The target is a nuclear transport factor 2 family protein from Paraglaciecola.

Target sequence: MNSTHTIEQVMVVLESYFDGLYHADSNILAPLFHSDARYVNTVAGDYMNYSMSEYLSTVKERKSPASLAQSRCDNVISIEIDGESMCFAKLSMMMLGREYLDYLTLIFSDGRWQIVSKVFSYKAIKGGL

Starting binder sequence: GSIEIRLKGNEKTFEDFKAFIERVLKKAPKQKKKAEELFKDIEKELKEKGSFELHPLIPKSFFDPKAKNLDGAFDEFFESVKKYREERKK

All structures here, and all judgments of whether a mutation strengthens, weakens or preserves binding, are computed rather than measured.

## Variant 1: K12R and F20I

Once K12R and F20I are in the sequence, predicted affinity is far lower than for the starting design, which serves as the reference until a variant betters it. The binder's Arg12 adds a salt bridge to target Glu84, and Ile20 still meets target Ile7 and Glu8, now with His5 too. However, binder Arg23 loses its contacts with target Thr4 and His5, and binder Phe63 leaves target Met11. Removing the aromatic ring may unsettle nearby packing, though neither mutation is tested alone.

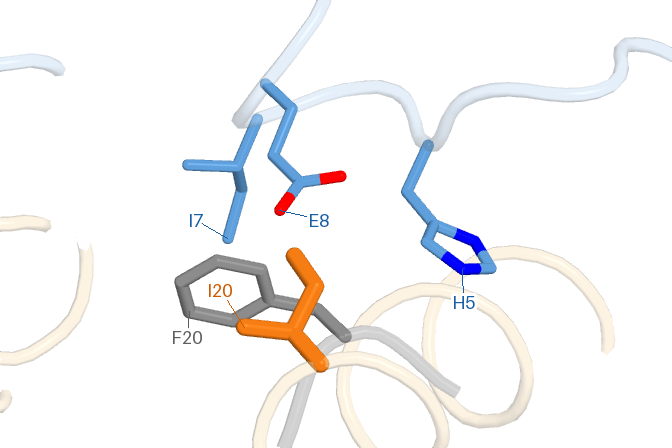
F20I beside target His5, Ile7 and Glu8, with the old side chain in gray, the new one in orange and target residues in blue. These views use one predicted model apiece and draw its polar contacts as dashes; only those that persist from model to model count as bonds in the text.

## Variant 2: F17Y

Carrying F17Y, the binder forms a modelled interaction that roughly matches that of the reference. Tyr17, in the binder's first helix, rests against target Ile7, which phenylalanine only grazed. Small gains elsewhere come with losses, including a backbone hydrogen bond to target Ile77, and the mutation is not kept.

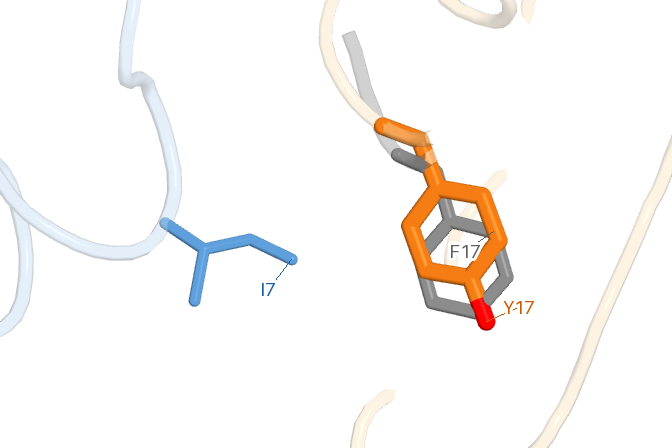
F17Y beside target Ile7.

## Variant 3: I3S, E4D and A19L

Predicted binding after I3S, E4D and A19L is greatly reduced. Binder Ile3 lies against target Met11, Val76 and Ile79, whereas serine offers only a hydrogen bond to the Val76 backbone. Binder Asp4 loses the backbone pairing with target Ile77, and Leu19 finds no lasting partner. Uncovering the hydrophobic patch is a plausible cause, but the three effects cannot be separated.

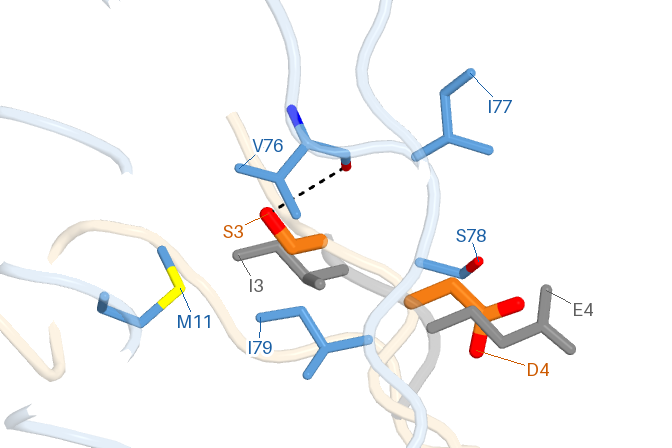
I3S and E4D with target Met11 and Val76 through Ile79.

## Variant 4: E4F and R6K

E4F and R6K improve predicted binding over the reference. Both sit on the binder's first strand, which pairs backbone to backbone with a target strand. Lys6 keeps that pairing with target Ile79 and Ile81 and adds a salt bridge to Glu80. Binder Phe4 lies on target Ser78, as glutamate did, though the backbone bond to Ile77 lapses. Gaining an ion pair and shedding a negative charge may both suit this acidic target strand. The two mutations are carried forward in the new reference.

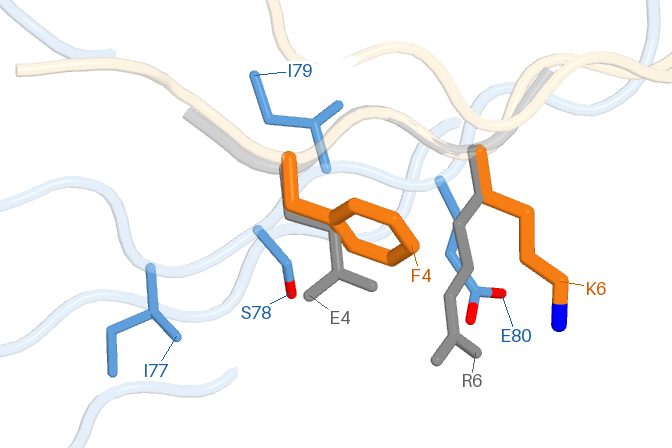
R6K and E4F with target Ile77, Ser78, Ile79 and Glu80.

## Variant 5: F17P and K60R

With F17P and K60R in place, computed binding is far weaker than for the reference. In a binder loop, Arg60 trades a hydrogen bond with target Asn75 for contacts that include salt bridges to Glu15 and Asp74. Binder Pro17 gives up contact with target Ile7. Proline lacks the backbone NH that a helix uses for hydrogen bonding, so damage to the helix may outweigh anything the arginine offers.

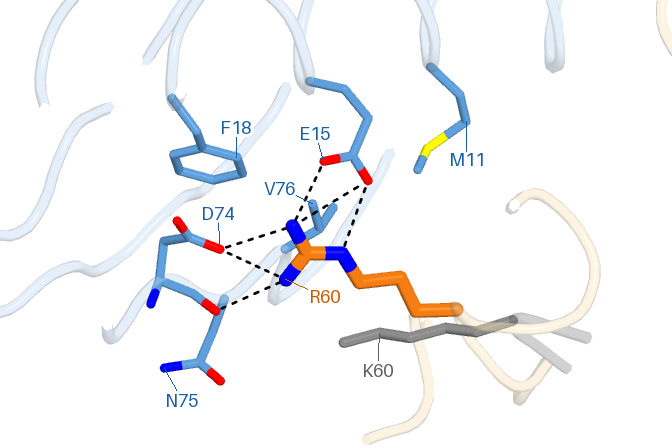
K60R with nearby target residues, including Glu15, Phe18, Asp74 and Asn75.

## Variant 6: F4H and F63W

Once F4H and F63W are introduced, affinity is expected to be much lower. The contacts do not explain this: binder His4 retains its partners, target Ser78 and Ile79, and binder Trp63 covers target Ile7 and Met11 as phenylalanine did. Touching the same residues need not mean fitting them equally well.

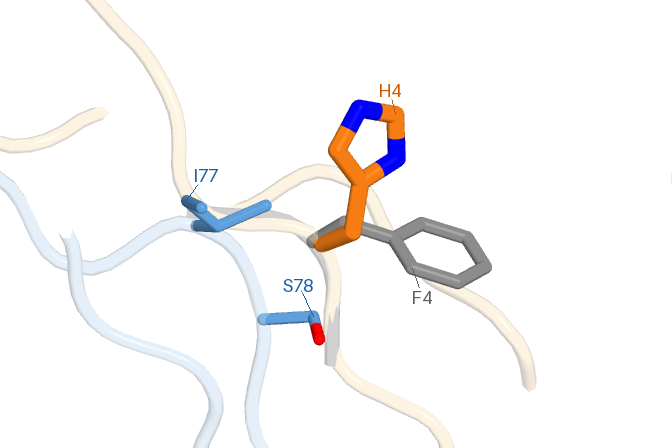
F4H beside target Ile77 and Ser78.

## Variant 7: G9Q

Carrying G9Q, the binder is predicted to hold the target far more weakly than the reference does. Gly9, on the first strand, skims target Gly83, and glutamine merely skims Asp82 instead. Nearby, binder Lys8 loses its backbone bond to target Gly83, and binder Lys6 its salt bridge to target Glu80. Glycine probably permits a backbone shape that keeps this end of the strand paired.

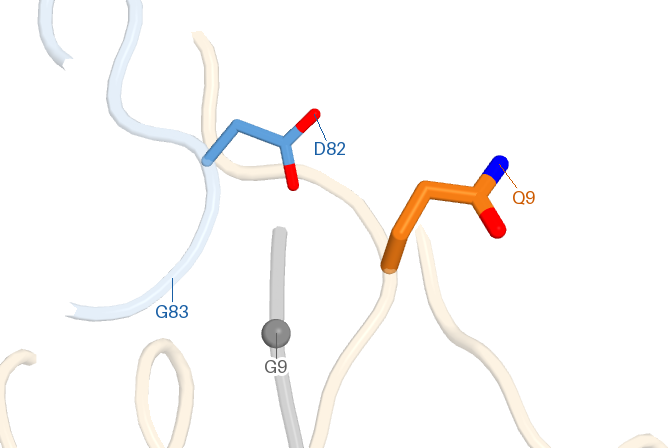
G9Q beside target Asp82 and Gly83.

## Variant 8: D16Q

Modelled binding after D16Q is sharply reduced. Binder Asp16 hydrogen bonds to the backbone of target His5 and Thr6 and to the Thr6 side chain. Glutamine makes none of these bonds and simply leans on His5. A target helix begins here, and a short, negatively charged side chain likely suits the exposed backbone NH groups typical of such a site.

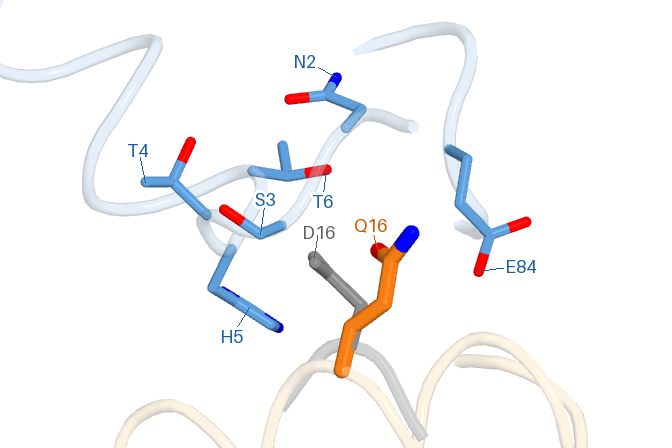
D16Q with target Asn2 through Thr6 and Glu84.

## Variant 9: I3S, L7F and R23E

With I3S, L7F and R23E, predicted binding deteriorates versus the reference. Binder Ser3 holds on to target Val76 but abandons Met11 and Ile79, while binder Phe7 reaches target Ile7 as well as Ile81. Binder Glu23 loses arginine's hydrogen bond to target His5 and salt bridge to Glu8. Either the smaller side chain at position 3 or the reversed charge could be responsible.

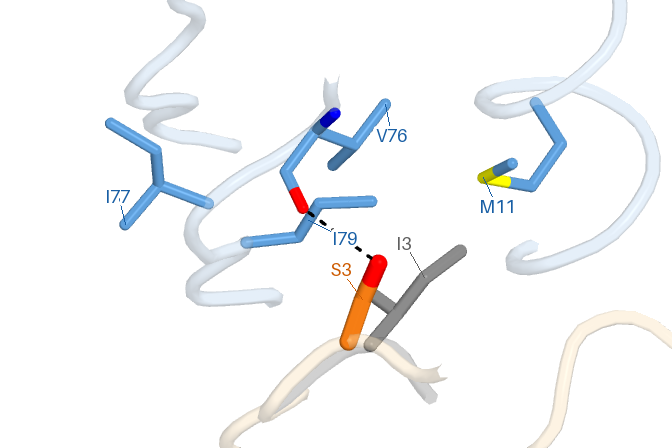
I3S with target Met11, Val76, Ile77 and Ile79.

## Variant 10: D16N, F20M and F63I

With D16N, F20M and F63I in place, binding is predicted to be much weaker than for the reference. Binder Asn16 preserves the hydrogen bonds to target Thr6 but not the one to the His5 backbone. Binder Met20 still covers target Ile7 and Glu8, while binder Ile63 shifts from target Ile7 to Glu8 and keeps Met11. A charge and two aromatic rings disappear together, so no single loss can be blamed.

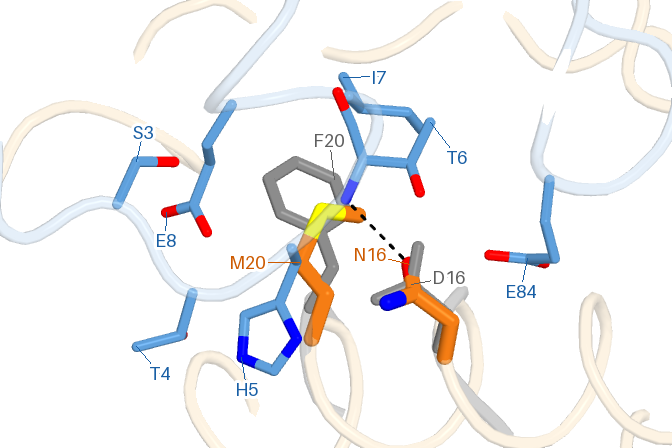
D16N and F20M with target Ser3 through Glu8 and Glu84.

## Variant 11: I5E

Once I5E is in the sequence, computed affinity is far lower. Both side chains only brush target Ile7, Ile79 and Ile81, so lost contacts are not the explanation. More likely, a charge among these hydrophobic residues pays a steep price for leaving water without finding a partner.

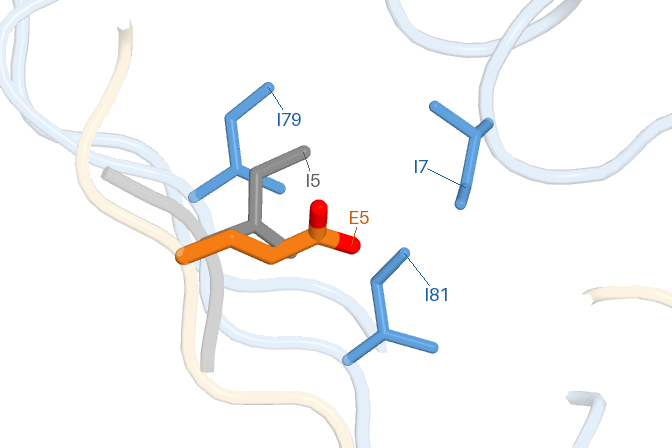
I5E among target Ile7, Ile79 and Ile81.

## Variant 12: I5L

Carrying I5L, the binder forms a stronger predicted interaction than the reference. Leucine settles against target Ile79 and Ile81, which isoleucine hardly reached, and binder Phe4 gains a backbone bond to target Ile77. The two side chains are the same size, so the benefit seems to come from shape. I5L joins the reference.

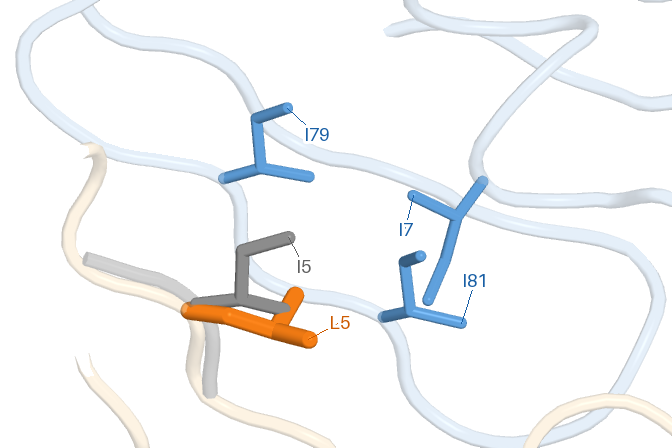
I5L among target Ile7, Ile79 and Ile81.

## Variant 13: A19S

Predicted binding after A19S is essentially unchanged. Neither alanine nor serine at this position on the binder's helix makes a persistent contact with the target here, which fits the neutral result. The reference keeps alanine.

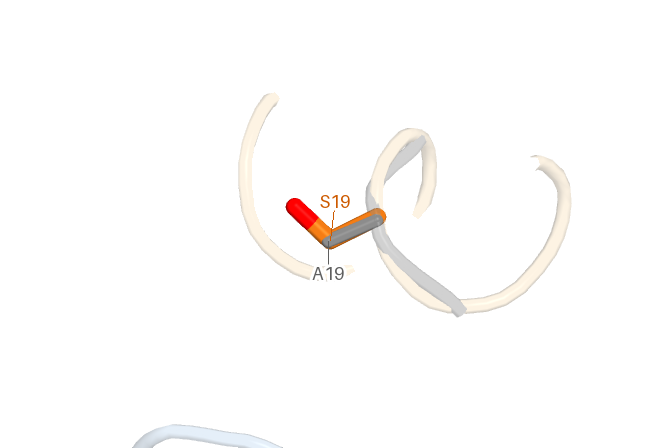
A19S, with no target residue near enough to be drawn.

## Variant 14: L5V, K8R and T13L

With L5V, K8R and T13L, modelled binding holds steady versus the reference. Binder Val5 gives up most of leucine's packing on target Ile79 and Ile81. Meanwhile binder Arg8 adds a salt bridge to target Asp82, and binder Leu13 reaches target Ile81. Gains and losses may cancel, and the variant is set aside.

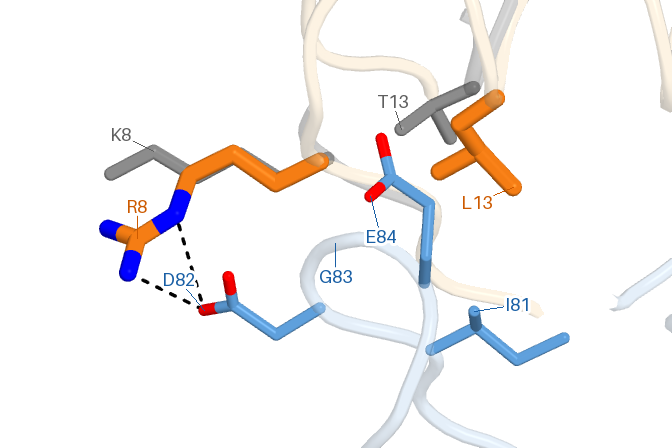
K8R and T13L with target Ile81, Asp82, Gly83 and Glu84.

## Variant 15: L5V, K8R and A19S

With L5V, K8R and A19S in place, expected binding is about the same as for the reference. Binder Val5 now meets target Ile7 in place of Ile79 and Ile81, binder Arg8 again pairs with target Asp82, and binder Ser19 hydrogen bonds to target His5. Binder Asp16, however, loses its bond to the backbone of that histidine. The new polar contacts bring no net gain, and the reference stands.

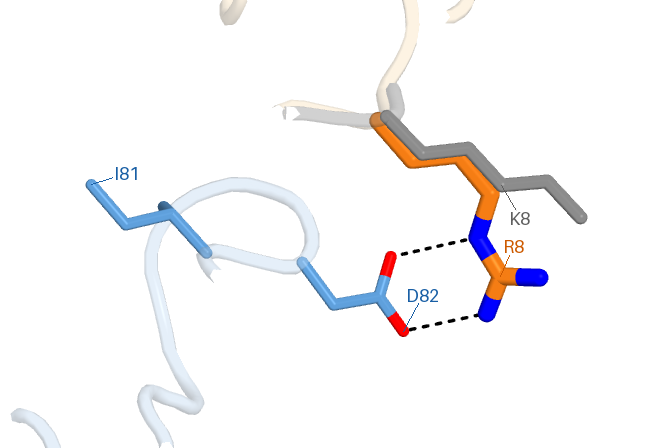
K8R beside target Ile81 and Asp82.

## Variant 16: L5V, T13R and P56V

Once L5V, T13R and P56V are in the sequence, predicted affinity is higher. Binder Thr13 scarcely reached the target, but arginine lies along target Thr6, Ile81 and Glu84. It hydrogen bonds to Thr6 and the Gly83 backbone, and engages Glu84 through both a backbone hydrogen bond and a salt bridge. Binder Val5 again moves onto target Ile7, while position 56, on the binder's second strand, has no stable target contact before or after.

Arg13 is the likeliest contributor, since it links the start of the target helix to the loop beyond the target strand, but no variant isolates it. All three mutations enter the reference.

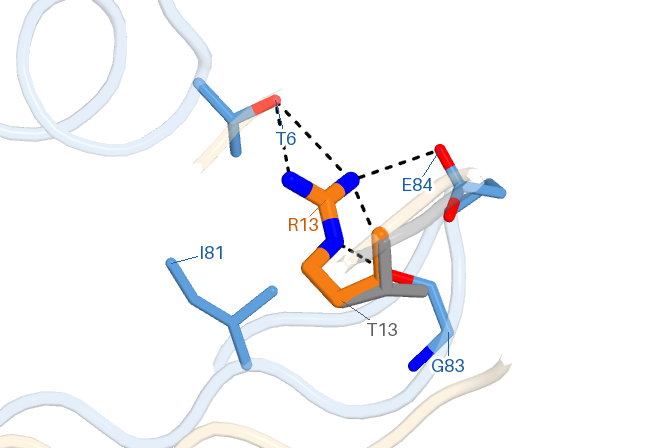
T13R with target Thr6, Ile81, Gly83 and Glu84.

## Variant 17: A19Y and F20Y

Carrying A19Y and F20Y, the binder forms a weaker computed interaction than the reference. Binder Tyr19 takes up contact with target His5, while binder Tyr20 lets go of it and retains target Ile7 and Glu8. Binder Arg13 also loses its salt bridge and backbone bond to target Glu84. The added bulk may nudge the binder's helix out of position.

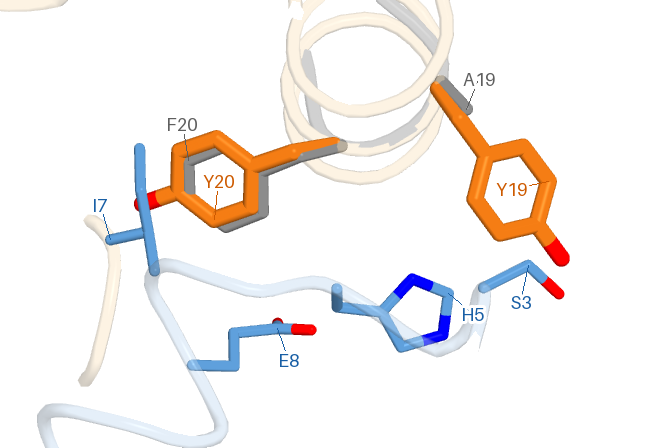
F20Y and A19Y with target Ser3, His5, Ile7 and Glu8.

## Variant 18: D16V

Predicted binding after D16V is greatly reduced. Valine's side chain cannot make aspartate's hydrogen bonds to target Thr6 and touches only target Thr4. Binder Arg13 loses its salt bridge to target Glu84 as well. Together with D16Q, this suggests that Asp16 anchors the binder's helix through both its length and its chemistry.

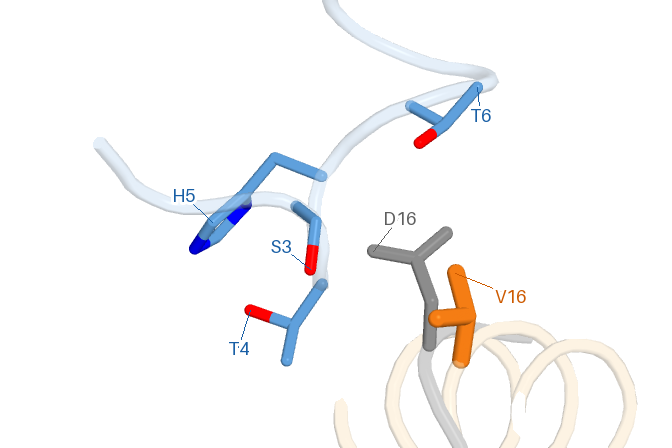
D16V with target Ser3, Thr4, His5 and Thr6.

## Variant 19: L7I

L7I leaves predicted binding about level with the reference. The binder's leucine rests on target Ile81, whereas isoleucine only just reaches it. Close packing at this spot appears to matter little, and the reference keeps leucine.

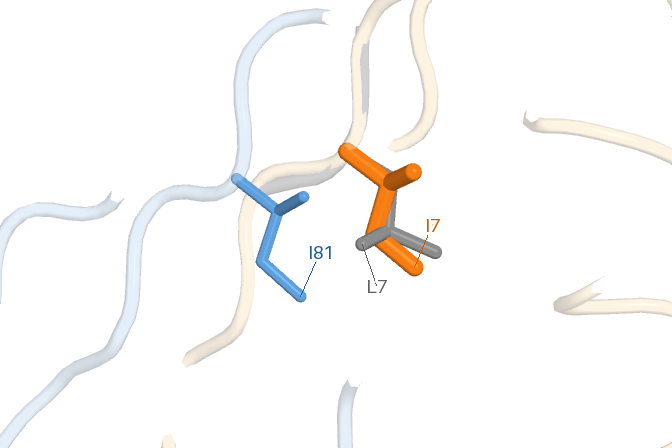
L7I beside target Ile81.

## The resulting design

The best design overall is variant 16, which carries E4F, I5V, R6K, T13R and P56V relative to the start. It is predicted to bind far better than the starting design, and its interface is modelled with confidence.

Final binder sequence: GSIFVKLKGNEKRFEDFKAFIERVLKKAPKQKKKAEELFKDIEKELKEKGSFELHVLIPKSFFDPKAKNLDGAFDEFFESVKKYREERKK

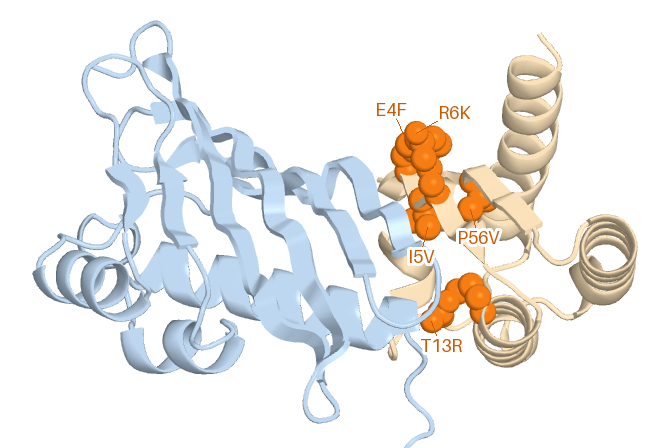
The whole final complex, with the target in pale blue, the binder in pale orange and side chains that differ from the start as orange spheres.

## What this target wants

The predictions favor a binder strand whose positions 4, 6 and 8 pair with the backbone of target Ile77, Ile79, Ile81 and Gly83. On the binder, Phe4 and Lys6 are favored as a pair, and glycine is preferred to glutamine at position 9. Binder Ile3 appears well suited to the patch formed by target Met11, Val76 and Ile79. Binder position 5 wants a hydrophobic side chain: leucine helps by itself, and valine serves alongside other mutations. Position 7 accepts leucine or isoleucine.

On the binder's helix, the predictions favor Asp16 for hydrogen bonding to target Thr6 and, with less direct evidence, Arg13 reaching target Glu84 and Arg23 facing target Glu8. Binder Phe20 and Phe63 cover the target helix around Ile7. Every variant replacing either fares worse, although always in company with other mutations.

The changes to avoid are a negative charge at binder position 5, replacement of Asp16 or Gly9, and probably serine at position 3 or proline in the helix. An extra salt bridge is no guarantee of better predicted binding, especially when it comes with a loss of hydrophobic packing.